A phenylalanine juts from the middle of a helix on our target, the Holliday junction resolvase RusA-like endonuclease from Treponema, with a methionine and another phenylalanine on neighboring turns. The binder is a helical miniprotein of 90 residues. Every structure and binding outcome here is a computational estimate, and none has been measured.

The target: MNYIFTLRGEVPAKKNNRQTLPNKKTIPSKNYQKWHEMALFSLIFQRKSQKLEKPLNQELHIEITLTHGDFRRRDGDNATSSILDTLMDSNIIEDDTWHFCRKITVENLYKKNEPSCTIRITDYK

The starting binder: MKKKKKRIKELKKEFREVADSLDDENLKKEIKKAFDEVFDKYEEDGEEDPESILFQLFDLAVDAFMSGDFDPKDVKKIFSAIFDLLDEFQ

Backbone model:
């Protein structure tokens, strides 16, 4: 099988974009929450239009291509958890543990002021 | 099926009703204009399927959400309408 999803915008790192509430607990930042909500709508739309009705529950290779819109310093794998969590939340994949996500590939590219993310999901075999 | 023009007119009516339900008057005005432009293009060409129209309406909704200019609750009503119609088209 071969599914392709695209997202607009720079993918924020979930753990690096947290805010501290007055009660000293943390929640995701407003930047992450806005991105996550848009990503959910986009992935649900693309899932439905590709007729993926049940979350993928086999062993997967997930290829993530991150296009950065600027040269800010970022860990090369920092956005991966944001993508995997959102794939689960949109019902594209059932689980992001190693038992299902057997291979994860991340490629980092640059295009000034045009950040995006492409996700290709294939069978691991 | 030669019912494509009837379905497109039904979609146009449904999306105008969704736009009329929005609370943000600026979004209501702008989204009605953008949706009308999309539907008018397809009515002129005469060879569009409803799913392609939904893709273009979805892109417009994403643009509205990403702009930050509009109330997210109203933009979500547009997304919900798109998803409901996509489910009907199979």
């Amino acid at each position: 099988m071969n599914y392709i999803f695209t997202l607009r915008g720079e993918v924020p790192a979930k753990k690096n974009n947290r805010q501290t509430l007055p009660n000293k607990k943390t929640i995701p930042s407003k930047n992450y929450q806005k991105w996550h909500e848009m990503a959910l709508f986009s992935l649900i739309f693309q899932r439905k239009s590709q007729k993926l009705e049940k979350p993928l529950n086999q062993e997967l290779h997930i290829e993530i291509t991150l296009t950065h819109g600027d040269f800010r310093r970022r860990d090369g794998d920092n956005a991966t958890s944001s993508i995997l969590d959102t794939l689960m939340d949109s019902n594209i994949i059932e689980d992001d543990t190693w038992h299902f996500c057997r291979k994860i590939t991340v490629e980092n590219l640059y295009k000034k002021n045009e950040p995006s993310c492409t996700i290709r999901i294939t069978d691991y075999k | 099926m030669k019912k494509k023009k009837k379905r497109i007119k039904e979609l146009k009516k449904e999306f105008r009703e969704v736009a009329d339900s929005l609370d943000d008057e600026n979004l209501k005005k702008e989204i009605k204009k953008a949706f009308d432009e999309v539907f008018d293009k397809y009515e002129e060409d005469g060879e569009e399927d409803p799913e392609s129209i939904l893709f273009q309406l979805f892109d417009l909704a994403v643009d509205a959400f990403m702009s930050g200019d509009f109330d997210p609750k109203d933009v979500k009503k547009i997304f919900s309408a798109i998803f409901d119609l996509l489910d009907e088209f199979q």

Each candidate carries one swap in the binder and is compared with the template, the best design so far. The starting template has no reliably modelled position on the target.

The first candidate, E51D, shortens an acid on binder helix 3. Introduced into the binder, it gives a predicted affinity that is conserved. The docking remains too uncertain to assign contacts.

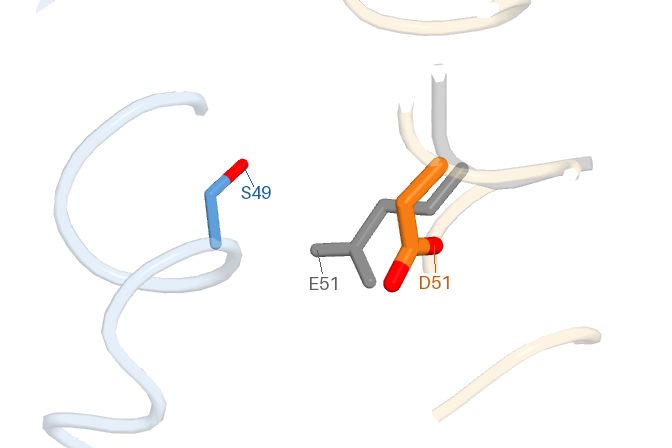
E51D near target Ser49, with the old side chain gray, the new one orange and target residues blue. Here and below, any dashes link polar atoms that lie close in one sampled model; a bond that most other predictions lack is treated as absent in the text.

F58T trades an aromatic ring on helix 3, its partners unknown, for a small polar group. From what the model says, it likely diminishes binding. Lost hydrophobic surface could be the cause, but neither complex is trustworthy enough to tell.

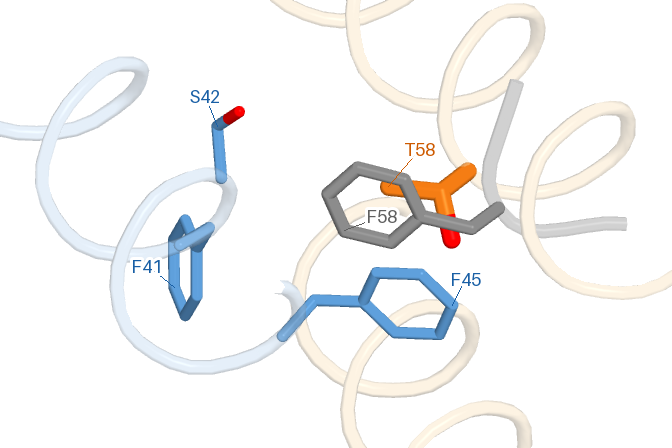
F58T with target Phe41, Ser42 and Phe45.

Y42H replaces a tyrosine on binder helix 2, also without assignable contacts. Put simply, the binder is predicted to stick much as before. It still finds no convincing placement.

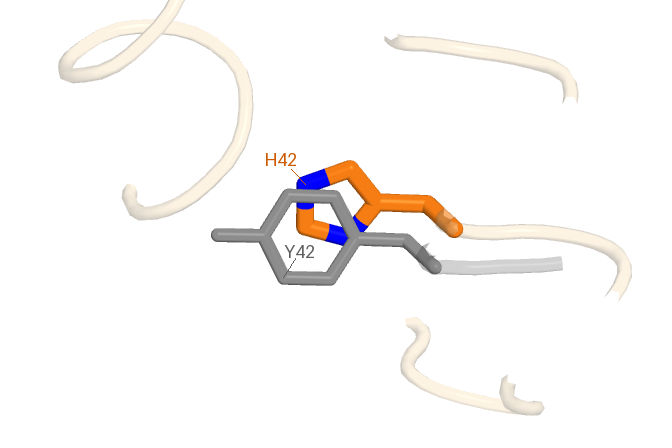
Y42H, with no target residue close enough to draw.

V62E puts an acid on helix 3 in place of a valine with no established partners. Under this swap, predicted affinity moves sharply upward, and the candidate becomes the template. The complex is now well defined: Glu62 packs against target Arg8 and Met38 and forms a salt bridge with Arg8, which sits on a strand. That charge pair plausibly fixes the binder's position along the target helix.

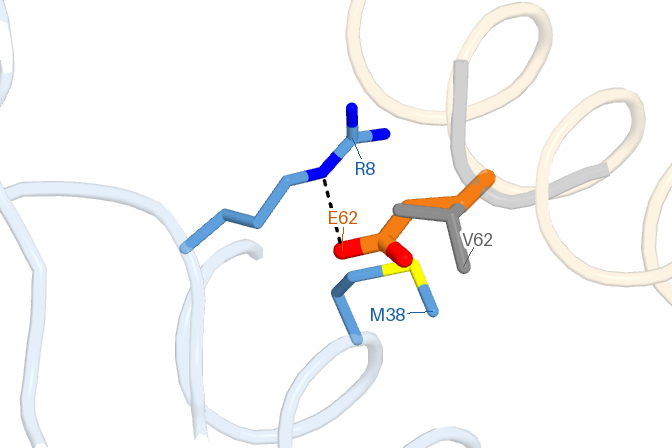
V62E with target Arg8 and Met38.

E10A trims a helix 1 glutamate that has no consistent contact with the target. Here's my read of the prediction: probably no real difference. Alanine makes no lasting contact either, so the template stays.

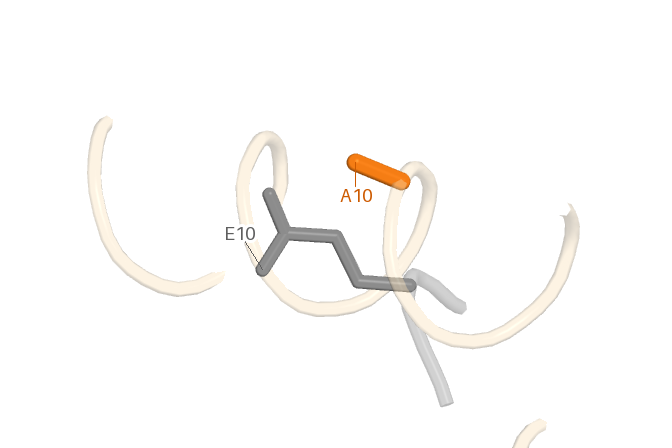
E10A, with no target residue within drawing range.

F83V shrinks a helix 4 residue that lies against target Phe41, Ile44 and Phe45. Think of it as a neutral edit for modelled binding, and it is not kept. Valine touches target Phe45 and Lys48. Binder Leu86 picks up target Ser49, while binder Phe58 and Phe65 lose target Met38 and Glu37, respectively. The interface seems able to resettle around a smaller hydrophobe.

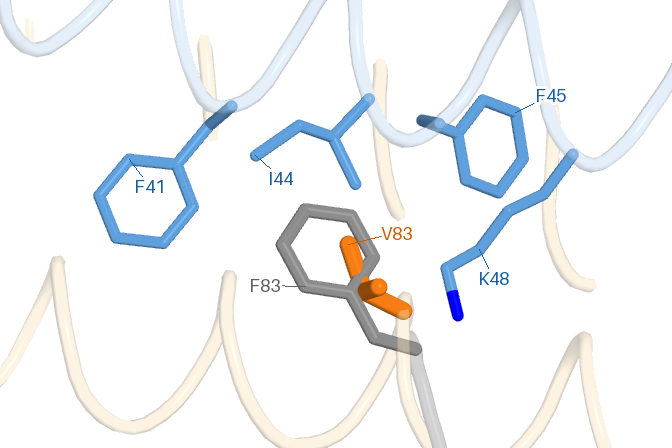
F83V with target Phe41, Ile44, Phe45 and Lys48.

L54A cuts back a helix 3 leucine that only grazes target Phe45. It gives a computed affinity that is essentially conserved, and the template stands. Alanine grazes the same ring. Binder Lys76 loses target Phe41 and its salt bridge to Glu37, but binder Met66, Gly68 and Val75 gain target Arg8, Lys34 and Phe41, respectively, perhaps in compensation.

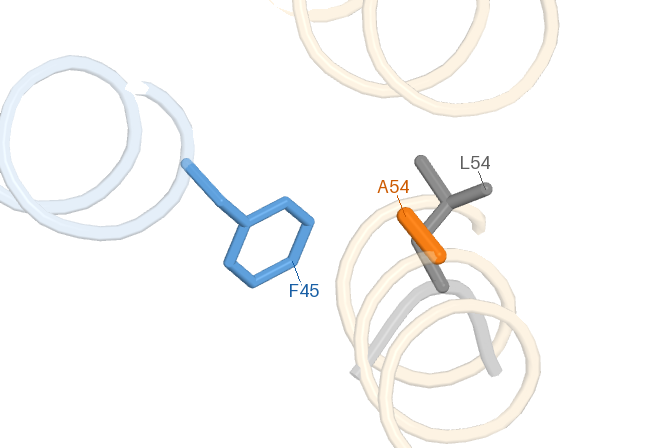
L54A beside target Phe45.

E62Q removes the charge from the residue that pairs with target Arg8 and leans on Met38. The model says this likely diminishes binding. Glutamine reaches both partners, but the salt bridge becomes a hydrogen bond, and binder Phe58 slips off Met38. Since the shape hardly changes, I infer that the charge matters.

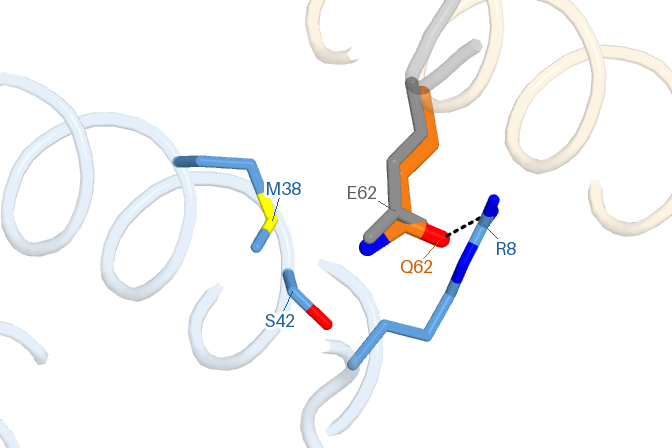
E62Q with target Arg8, Met38 and Ser42.

F79M replaces a helix 4 ring resting on target Met38 and Phe41. Put simply, this binder is expected to stick far less tightly. Methionine touches the same two residues, so the contacts alone don't explain it. A flat, rigid ring may fill that space better than a flexible chain.

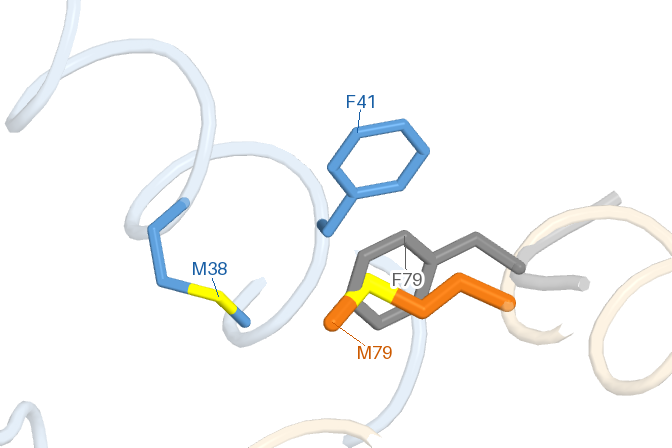
F79M with target Met38 and Phe41.

F55T changes a helix 3 phenylalanine that contacts target Phe45 and Ser49. Predicted affinity moves upward, and Thr55 joins Glu62 in the template. Threonine keeps Phe45 and gives up Ser49. A lost contact is no obvious reason for a gain, though the ring may have been too bulky for this edge of the interface.

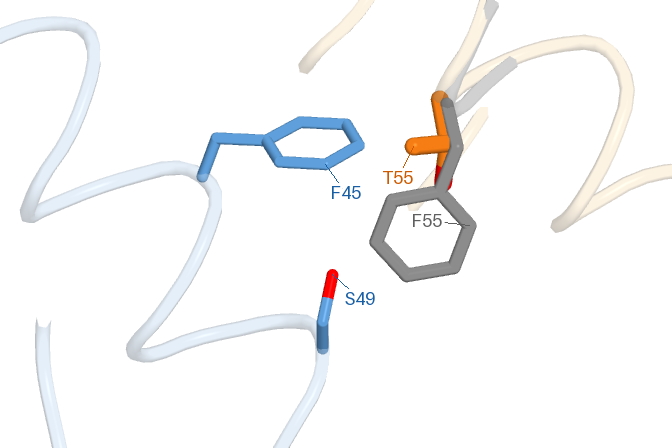
F55T with target Phe45 and Ser49.

F58H alters a ring now seen to nestle among target Met38, Phe41, Ser42 and Phe45. My read of the model: probably a large loss in affinity. Histidine hydrogen-bonds to the Phe41 backbone but packs only against Ser42 and Phe45. Binder Glu62 gains a hydrogen bond to Ser42 and loses its packing against Arg8. The new polar bonds apparently cannot repay the lost hydrophobic contact.

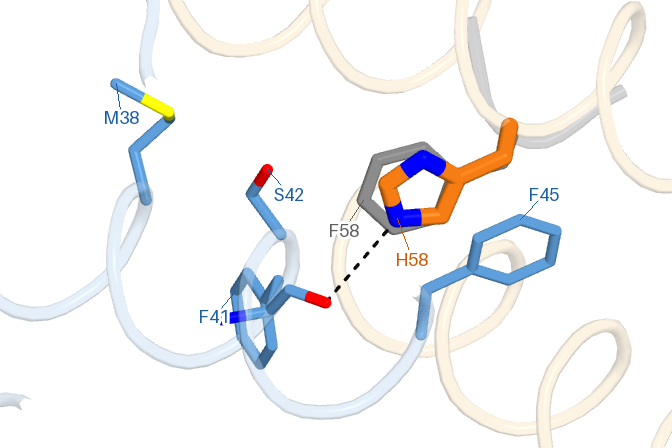
F58H with target Met38, Phe41, Ser42 and Phe45.

F58E puts a charge among those same four target residues. Think of it as a downgrade to predicted binding. Glutamate retains only Phe45. Binder Glu62 bonds to target Ser42 and binder Phe83 reaches target Lys48, while binder Phe65 loses target Lys34. An acid probably pays to shed water here and covers little of the greasy surface.

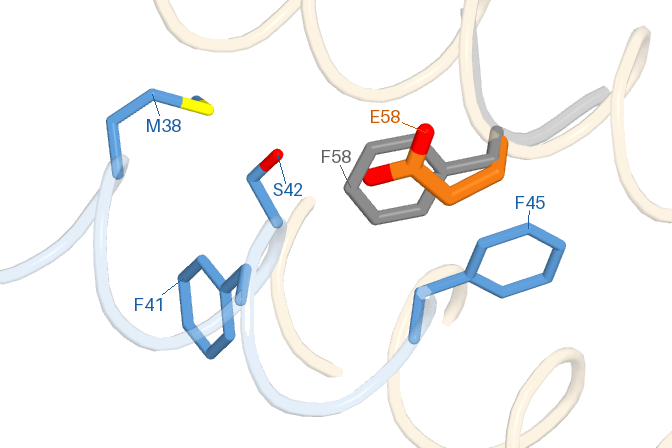
F58E with target Met38, Phe41, Ser42 and Phe45.

F83E brings an acid to the helix 4 position covering target Phe41, Ile44 and Phe45. Introduced into the template, it gives a computed affinity that is compromised. Glutamate keeps Ile44 and forms a salt bridge with target Lys48, but leaves both aromatic rings. Binder Phe65 and Met66 also lose target Glu37 and Met38, respectively. The bridge seems worth less than the packing it displaces.

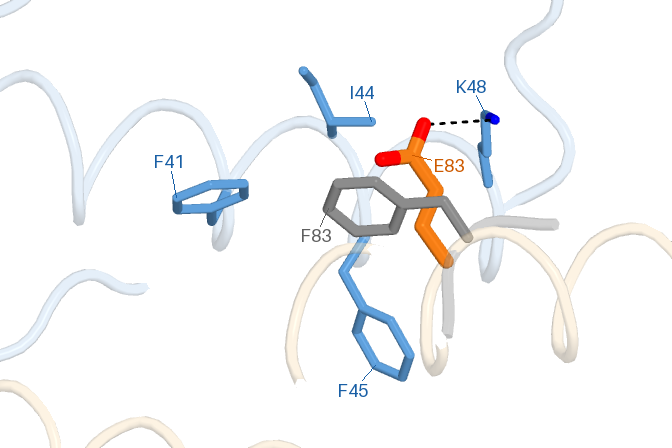
F83E with target Phe41, Ile44, Phe45 and Lys48.

F58Y adds just a hydroxyl to the ring lying among target Met38, Phe41, Ser42 and Phe45. From what the model says, it likely diminishes binding a great deal. Tyrosine hydrogen-bonds to the Ser42 backbone and keeps every partner except Met38, while binder Phe65 loses target Glu37. I take this spot to be snug and nonpolar, so even an aromatic replacement can fit badly.

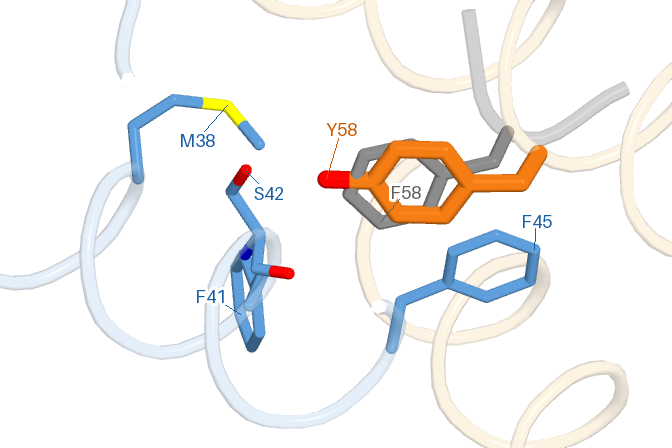
F58Y with target Met38, Phe41, Ser42 and Phe45.

F83Q offers a neutral amide in place of the ring on target Phe41, Ile44 and Phe45. In plain terms, the modelled binder sticks much less tightly. Glutamine touches only Ile44, and binder Phe65 again loses target Glu37. Like glutamate, it abandons both rings, but it has no salt bridge, which may be why it fares worse.

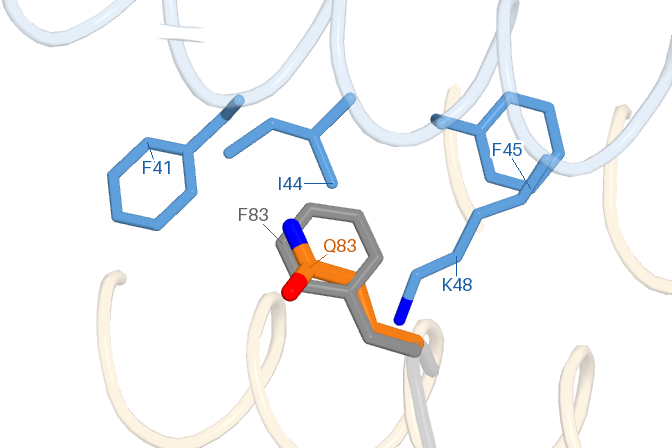
F83Q with target Phe41, Ile44, Phe45 and Lys48.

F83W enlarges the ring facing those same three target residues. Under this swap, expected affinity moves steeply downward. Tryptophan keeps all three, adds target Lys48 and hydrogen-bonds to the Phe41 backbone, so the contacts give no account of the drop. Given that valine was tolerated in the earlier template, I suspect crowding.

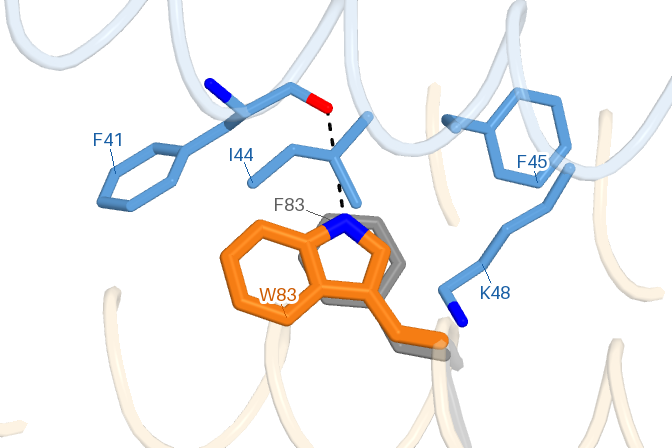
F83W with target Phe41, Ile44, Phe45 and Lys48.

E51T replaces a helix 3 glutamate that has no persistent target partner. Here's my read of the computation: probably a gain in affinity, so Thr51 goes into the template. Threonine has no steady partner either, leaving the gain unexplained. Aspartate kept the charge and changed little, so an indirect effect of removing it is possible, but that comparison was in a poorly placed binder.

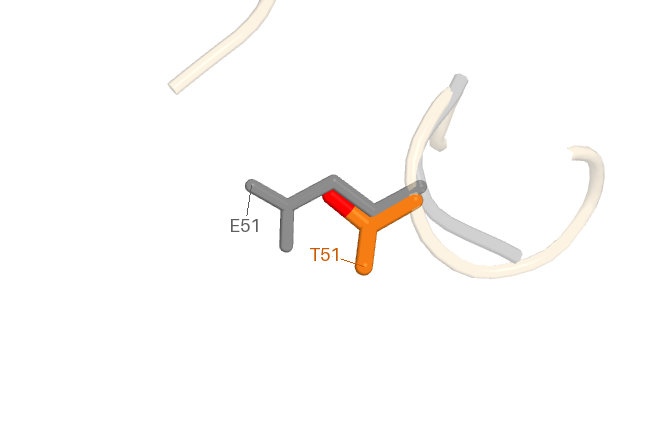
E51T, with no target residue near enough to show.

E62D takes one methylene from the acid that lies on target Met38 and Arg8 and pairs with the latter. Think of it as a major downgrade to predicted binding. Aspartate keeps the salt bridge and Met38 but no longer packs along Arg8, and binder Phe58 loses Met38. Reach appears to matter as well as charge: the shorter acid may pull the helix out of its best position.

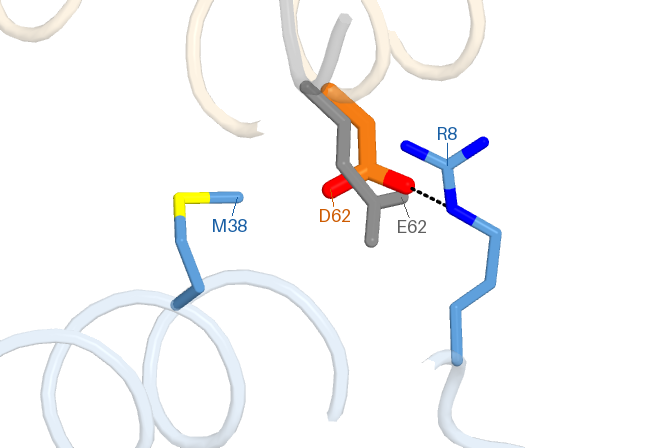
E62D with target Arg8 and Met38.

F65Y adds a hydroxyl to a helix 3 ring lying across target Lys34, Glu37 and Met38. It gives a modelled affinity that is compromised, and the template is unchanged. Tyrosine keeps Lys34 and Met38 but exchanges packing against Glu37 for a hydrogen bond. Water can already satisfy that acid, so the bond may be a poor trade.

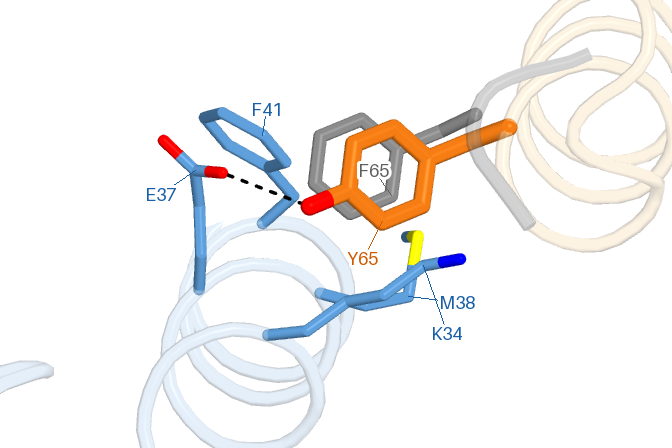
F65Y with target Lys34, Glu37, Met38 and Phe41.

The best design overall is E51T/F55T/V62E, which has a confidently modelled interface and is predicted to bind far better than the starting binder.

Its sequence: MKKKKKRIKELKKEFREVADSLDDENLKKEIKKAFDEVFDKYEEDGEEDPTSILTQLFDLAEDAFMSGDFDPKDVKKIFSAIFDLLDEFQ

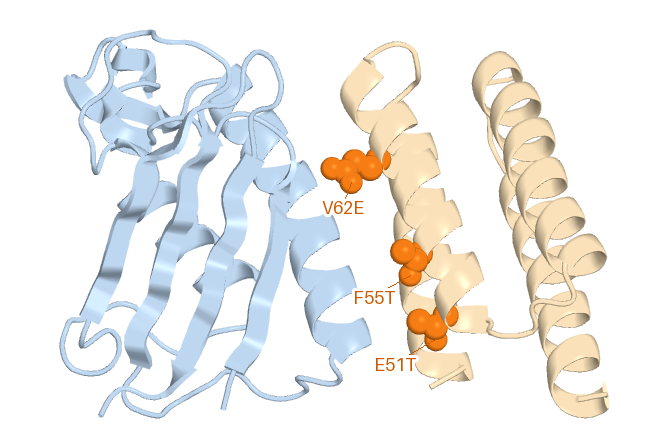
The final complex, with the target pale blue, the binder pale orange and the side chains changed from the start as orange spheres.

The predictions favor a binder that covers the target's hydrophobic stripe of Met38, Phe41, Ile44 and Phe45 and pairs with the charges around it. On the binder, that means phenylalanine at 58, 65 and 79, and a nonpolar residue no larger than phenylalanine at 83. Position 62 calls for glutamate, with both the charge and the length to engage target Arg8. Threonine is preferred to the original residues at 51 and 55, for less clear reasons. Binder Met66, Ile82 and Leu86 complete the packing, and binder Asp63, Lys76 and Asp87 form salt bridges with target Arg8, Glu37 and Lys48, respectively, although none of these was varied.

The predictions argue against polar or oversized side chains on the hydrophobic stripe, a flexible chain at 79, and a shortened or neutralized acid at 62. On this surface, a new hydrogen bond or salt bridge is not expected to pay for disturbing a ring that already fits.